The starting design was an 89-residue minibinder that lay with its second strand paired against a strand of the target, the ribosome maturation factor RimP from Cyanobacteriota. Every statement about binding here comes from a predicted interface, with structures and outcomes alike computed rather than measured.

Target sequence: MPHPLLPELEQLTQRVAGLQGFELCGIQLLTHMNPITLQVQIRHTSGSDVNLDDCAGFSGVLGEALEESQQLVEAYVLEISSPGIGEQLSCDRDFQTFRGFPVDVTHRDQGNVEHRLEGLLHERNTDSLQINIRGRIKSIPRDQVIEVRLTTPGQ

Starting design: MSIEEEIEELLEKVERYLEKQIEILRKNGGDRVKFLTEIVITKDPNEPPGKFVIVYKARPGKGEELDLEEVKESHLERVEERLKKFFSQ

The two are predicted to dock like this:
């Protein structure tokens, strides 16, 4: 079950990102970490990757917004990073743009064993990644997804 | 140099950086941590380099202290995860 604060944190983060010229590619709240960790991935609205100065600047603005909102009162880590490298799907826009496209998904089970599966991208929401495999939807919890890549059709 | 050795070398550099930042924090009496990590890697000299950046900020809650060693180790784990992902592609 997603943490109750995540929707509000996502809305705040998305607003700050947009105002700063960034696209929110992902946001996760890791409550099993000590301190708890709010992970945020961004890129420029142009689609280009961010550099260290971009992430550092954004972390300052978002950090101030988080403190003003008082949504997180305990100790926490704010992690701002670039998304994946290469042909990986990482941002929400990628998952909207490539709906219906063939993808490879790498994910991990409880035993830390990686699995790969292929299918057509259905959607990715806050809870899960959904892949259409021969007409059936398989749902993978989002925190178990390691990587989603476009595959080349007809290979 | 093997991929594992290259990852270990990069992690050692990041760890030295983090230890220096923690030393500065303790000397100045600060209660907030900020780690700035940018790594640029070339797998194949004929391809564009891979790049990733992580800004990692931690602050205590009221009446709490940060475990600086745990925060350092958490950041190192994130960097290692990104490096392993890059080289496994």
């Amino acid at each position: 079950m997603p943490h109750p604060l995540l929707p509000e944190l996502e809305q705040l983060t998305q607003r700050v990102a947009g105002l700063q010229g960034f696209e929110l590619c992902g946001i996760q709240l890791l409550t099993h970490m000590n301190p708890i960790t709010l992970q945020v991935q961004i890129r420029h609205t142009s689609g280009s990757d961010v550099n260290l100065d971009d992430c550092a600047g954004f972390s300052g603005v978002l950090g101030e917004a988080l403190e003003e909102s008082q949504q997180l009162v305990e100790a926490y880590v704010l992690e701002i990073s670039s998304p994946g490298i290469g042909e990986q799907l990482s941002c929400d826009r990628d998952f909207q743009t490539f709906r219906g496209f063939p993808v490879d998904v790498t994910h991990r089970d409880q035993g830390n064993v990686e699995h790969r599966l292929e299918g057509l991208l259905h959607e990715r929401n806050t809870d899960s990644l959904q892949i259409n495999i021969r007409g059936r939807i398989k749902s993978i919890p989002r925190d178990q997804v390691i990587e989603v890549r476009l595959t080349t059709p007809g290979q | 140099m093997s991929i594992e050795e290259e990852i270990e070398e990069l992690l050692e550099k990041v760890e030295r950086y983090l230890e220096k930042q923690i030393e500065i924090l303790r000397k100045n009496g600060g209660d907030r941590v900020k780690f700035l990590t940018e790594i640029v890697i070339t797998k194949d000299p004929n391809e564009p380099p891979g790049k990733f950046v992580i800004v990692y900020k931690a602050r205590p809650g009221k009446g709490e202290e940060l475990d600086l060693e745990e925060v350092k180790e958490s950041h190192l784990e994130r960097v290692e995860e990104r490096l392993k992902k890059f080289f496994s592609q």

Binder residues V53, V55, K57 and R59 formed backbone hydrogen bonds with target S82, I80, L78 and Y76, respectively. The two valines, with L36 and E38 from the binder's first strand, covered a helical patch around target L52, C55 and A56. From the binder's second helix, V71 rested on target P35, R78 formed a salt bridge with target E79, and F86 met target I85.

Trial 1 introduced L36F, R59M and E64I, and with these in place the binder was predicted to fall far short of the starting design. No reliable bound arrangement emerged. Binder R59 had formed a salt bridge with target E67 and hydrogen bonds to the backbone of target L72 and E74. A methionine side chain can supply neither, a plausible cost, although the first-strand and loop mutations may have contributed.

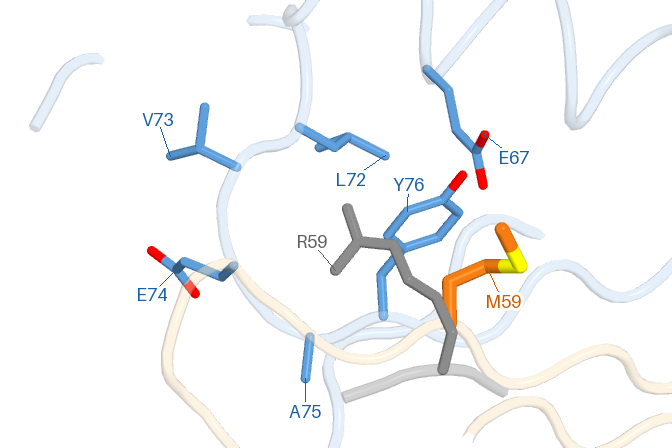
R59M near target E67, L72, E74 and Y76, with the old side chain in gray, the new one in orange and target residues in blue. The close-ups each come from a single predicted structure, whose polar contacts are dashed; the discussion ignores those that don't recur across predictions.

Trial 2 paired E38A with F52M, which according to the model likely weakened binding greatly. The variant could not be placed with confidence. Alanine would remove most of the side chain that binder E38 laid against target L52. Binder F52 had only grazed target S82, so any cost of replacing it may have arisen within the binder's own fold.

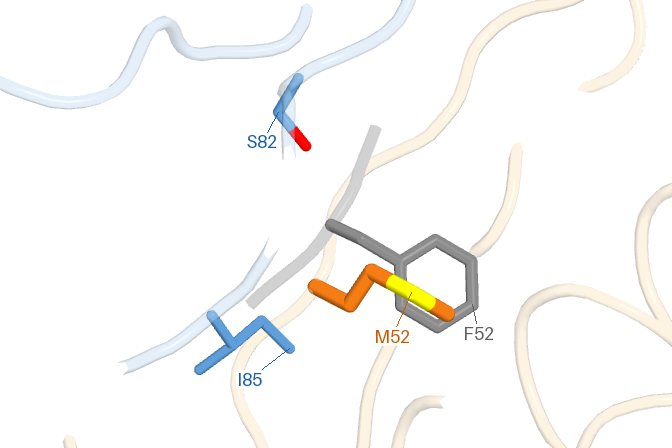
F52M overlaid on the earlier design's pose, beside target S82 and I85.

In trial 3 the binder took on K34H and I54L, and its predicted engagement with the target was greatly enhanced. On the first strand, K34 had brushed target A56, whereas H34 held no steady contact. On the second, L54 lay against target E79 as isoleucine had. The gains appeared elsewhere: binder Y56 acquired a hydrogen bond to target E79, and binder V71 reached target V77. Leucine's different branching may have let its neighbours settle more closely, but neither mutation was tested alone. Both were carried forward.

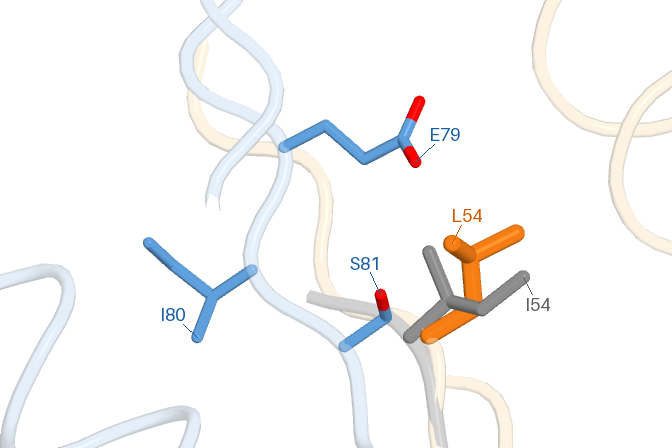
I54L beside target E79, I80 and S81.

Trial 4, K13E with G50R, brought a steep decline in predicted affinity from the best design so far. The model found no convincing complex. Binder K13, in the first helix, had made no steady target contact, and G50 had only skimmed target I85, so the contacts did not explain the loss.

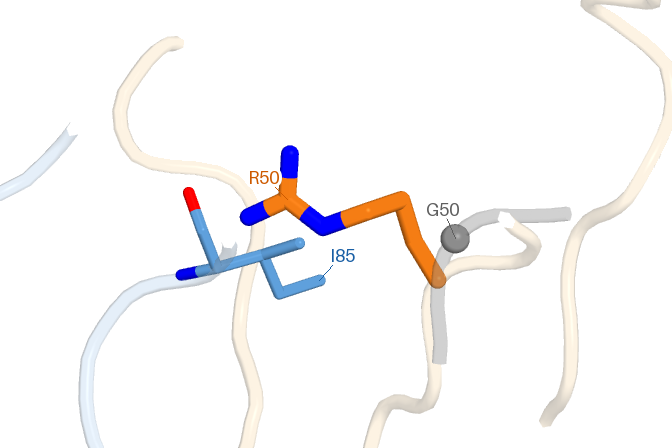
G50R overlaid on the earlier design's pose, next to target I85.

With F52D, Y56E and A58V in place, the binder of trial 5 was predicted to underperform the best design so far by a wide margin. All three lay in the pairing strand, and the binding mode became uncertain. Binder Y56 had covered target V77 and hydrogen-bonded to target E79, so glutamate there would trade a ring for a probably repulsive charge. Valine might also have crowded target V77, where binder A58 had fitted.

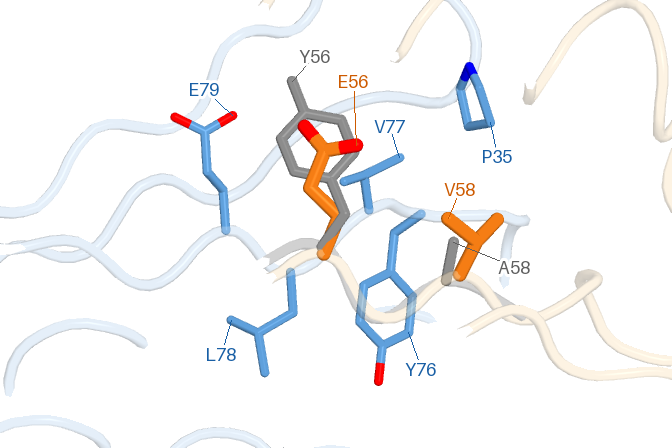
Y56E and A58V among target P35, Y76, V77, L78 and E79.

Trial 6 combined E38I, K51T and R78H, and the model suggested much weaker binding, with no dependable pose. Histidine is shorter than arginine and mostly uncharged, so it probably could not maintain the salt bridge from binder R78 to target E79. Binder E38 had also rested on target L52, while K51 had been peripheral, and their shares could not be separated.

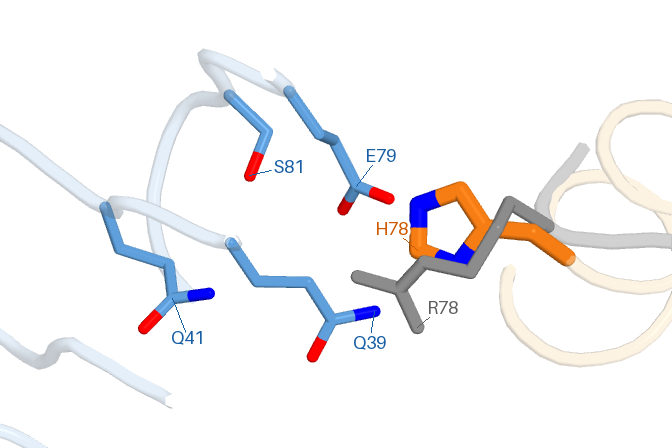
R78H overlaid on the earlier design's pose, near target Q39, Q41, E79 and S81.

Trial 7 gave the binder K51R, Y56L and G61I, and its expected engagement was severely impaired. Its position on the target was left unresolved. Binder K51 and G61 had made only glancing contacts, whereas leucine at 56 would give up the hydrogen bond to target E79. Replacing a loop glycine with branched isoleucine could also have strained the backbone.

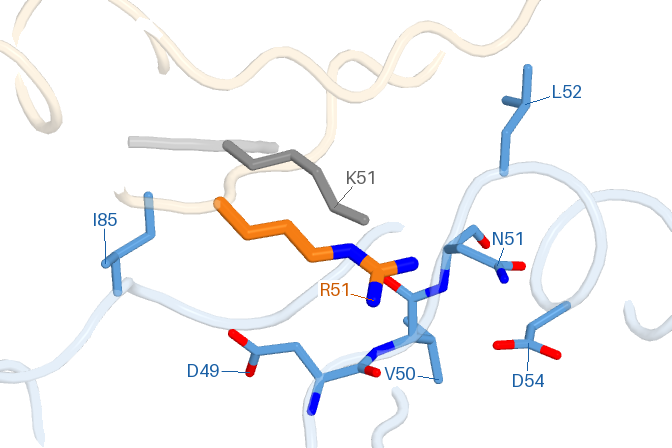
K51R overlaid on the earlier design's pose, near target D49, V50, N51 and I85.

For trial 8, with F52L, V55I and K57M, computed affinity dropped far below that of the best design so far. No trustworthy complex was obtained. Binder V55 had fitted against target C55 and A56, and binder K57 against target S59. Even an extra methyl group at 55 might have disturbed the strand pairing, though the other mutations could equally have been responsible.

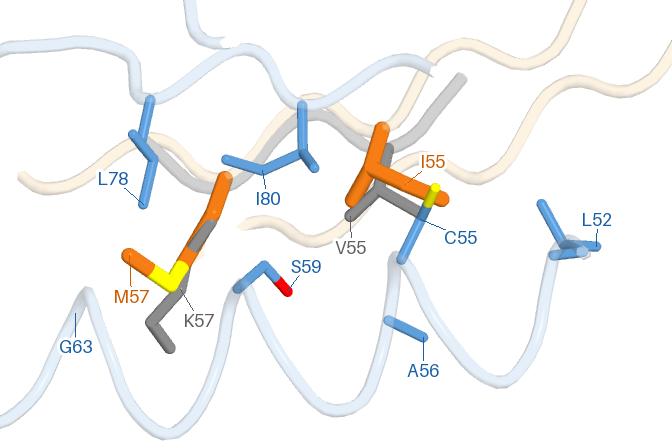
V55I and K57M facing target C55, A56, S59, L78 and I80.

Carrying H34K, V53S and R78S, the binder of trial 9 was predicted to do far worse than the best design so far, and it had no clear docking position. Besides restoring lysine at 34, this put a small polar group where binder V53 had nestled against target N51, L52 and C55, and removed the charge paired with target E79. Losing nonpolar packing and a salt bridge together was a plausible explanation.

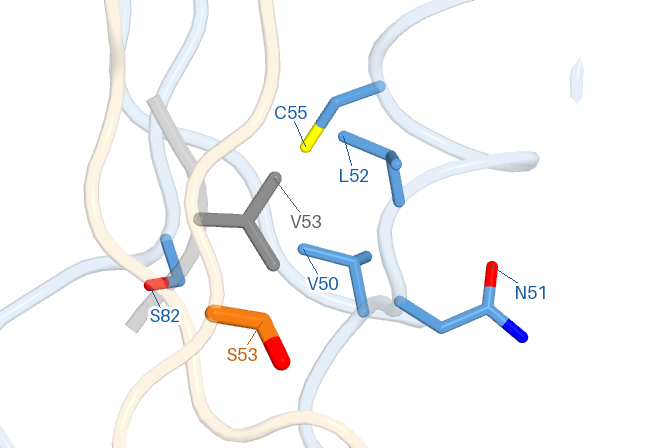
V53S overlaid on the earlier design's pose, among target N51, L52, C55 and S82.

Trial 10 tested K57D and S74Q, which by the model's account likely diminished binding. Binder D57 kept its backbone pairing and added a hydrogen bond to target S59, while Q74 lay against target M33 and bonded to the backbone of target N34. However, binder R59 lost its hydrogen bonds to the backbone of target L72, V73 and E74. Loosening that hold on the loop may have outweighed the local gains.

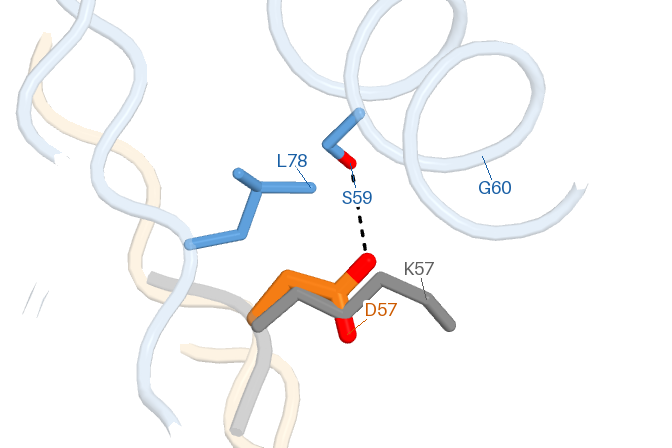
K57D beside target S59, G60 and L78.

When the binder took on L36F, K51R and E64D in trial 11, its modelled engagement suffered badly. F36 kept the contact with target L52 and extended to target A56, R51 made only faint contacts, and the shorter D64 lost a light touch on target A75. Binder V71 also came away from target V77. The bulkier ring may have shifted the binder, but these modest changes did not clearly account for so large a loss.

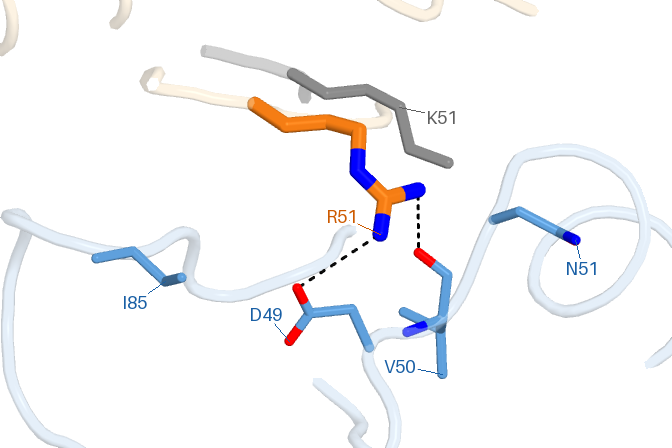
K51R near target D49, V50, N51 and I85.

Trial 12, comprising T37W, Y56L and R78L, registered a large fall in predicted affinity and yielded no credible pose. Binder Y56 and R78 had both made polar contacts with target E79, and leucines would leave that carboxylate without those partners. Tryptophan also added considerable bulk where binder T37 had scarcely reached target L52.

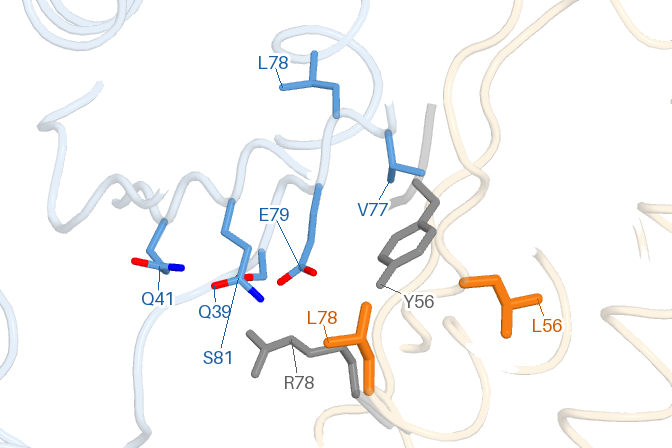
R78L and Y56L overlaid on the earlier design's pose, around target V77, E79 and S81.

With L36D, V55F and K57D, the binder of trial 13 was predicted to trail far behind the best design so far. D36 still met target L52, setting a charge against a nonpolar side chain. F55 spread onto target S59 and I80, and D57 hydrogen-bonded to target S59. Meanwhile binder V53 lost target C55, A58 lost target V77, and R59 lost its bond to target L72. The large ring may have wedged the surfaces apart, although the backbone pairing at 55 and 57 survived.

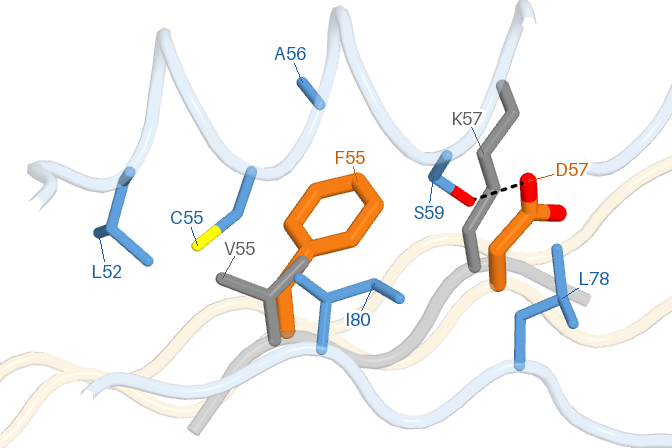
V55F and K57D near target C55, A56, S59 and I80, with the old binder overlaid on the new pose.

Trial 14 joined Y56L to K57D, and the model indicated that binding was likely much reduced. L56 still touched target V77 but no longer engaged target E79. D57 again bonded to target S59, while binder A58 left target V77 and R59 lost bonds to target L72 and V73. Every variant containing K57D had loosened the hold of R59 on this loop, suggesting that the short acidic side chain shifted that end of the strand.

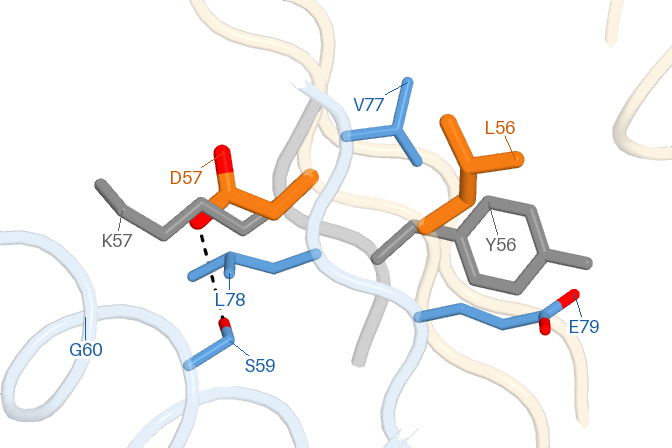
K57D and Y56L alongside target S59, V77, L78 and E79.

In trial 15 the binder received G50R, E70R and S74Q, and its predicted engagement improved on the best design so far. Each position turned a marginal contact into a fuller one. R50 lay against target I85, R70 met target N34 and hydrogen-bonded to its backbone, and Q74 rested on target M33 while bonding to target T37. Binder H34 also gained a hydrogen bond to target S59. Longer side chains apparently bridged gaps at the interface's edges, and all three mutations were kept. G50R and S74Q had each appeared in a losing combination, a reminder that a group's result need not apply to each member.

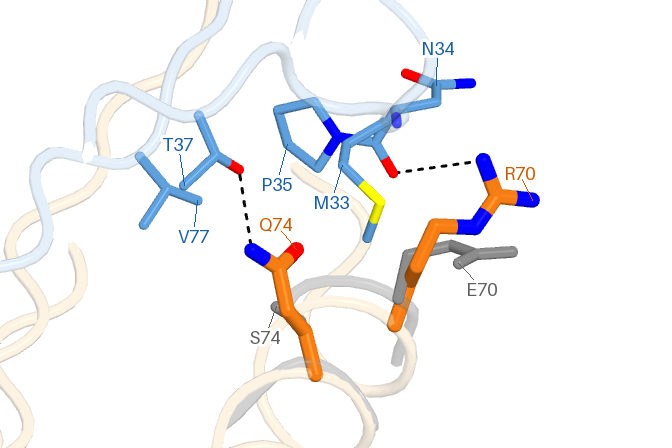
S74Q and E70R beside target M33, N34, P35 and T37.

Trial 16 applied Y56F, R78Q and R82A, and expected affinity declined sharply from the best design so far. The model could not settle on a bound arrangement. The mutations removed both the hydroxyl and the positive charge directed at target E79, along with the hydrogen bonds from binder R82 to target S81 and S82. Keeping an aromatic ring at 56 was apparently not enough to offset these losses.

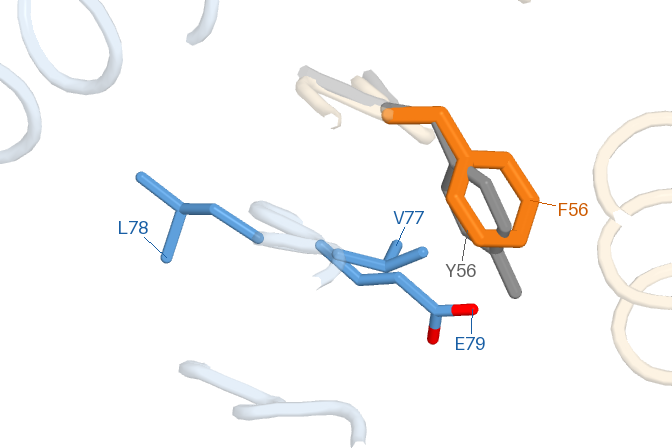
Y56F beside target V77, L78 and E79.

The best design overall came from trial 15. It carried K34H, G50R, I54L, E70R and S74Q, had a confidently modelled interface, and was predicted to bind far better than the start.

Final design: MSIEEEIEELLEKVERYLEKQIEILRKNGGDRVHFLTEIVITKDPNEPPRKFVLVYKARPGKGEELDLERVKEQHLERVEERLKKFFSQ

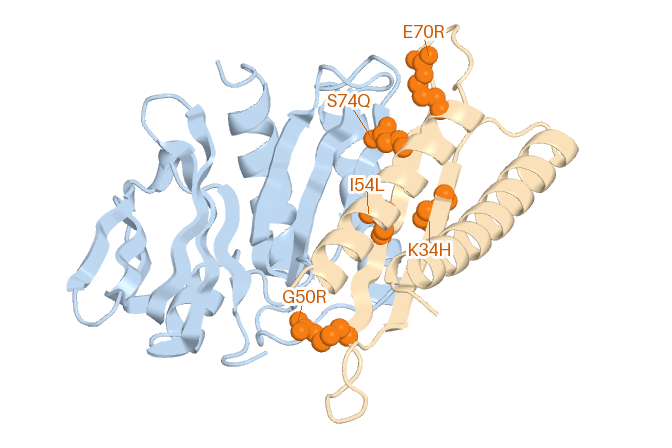
The final complex, with the target in pale blue, the binder in pale orange and side chains that differ from the start as orange spheres.

The predictions favored a binder strand paired along target Y76 to S82, with compact valines at binder positions 53 and 55 against the target helix and leucine at 54. They favored Y56 and R78 as polar partners for target E79, R59 for target E67 and the nearby loop backbone, and R82 for target S81 and S82. At the edges, the preferred binder had histidine at 34 and long polar side chains at 50, 70 and 74. Because mutations always came in groups, each preference remained an inference. The changes to avoid in the binder were aspartate at 57, extra bulk at 55, phenylalanine or aspartate at 36, replacement of F52, and any loss of the side chains that engaged target E79.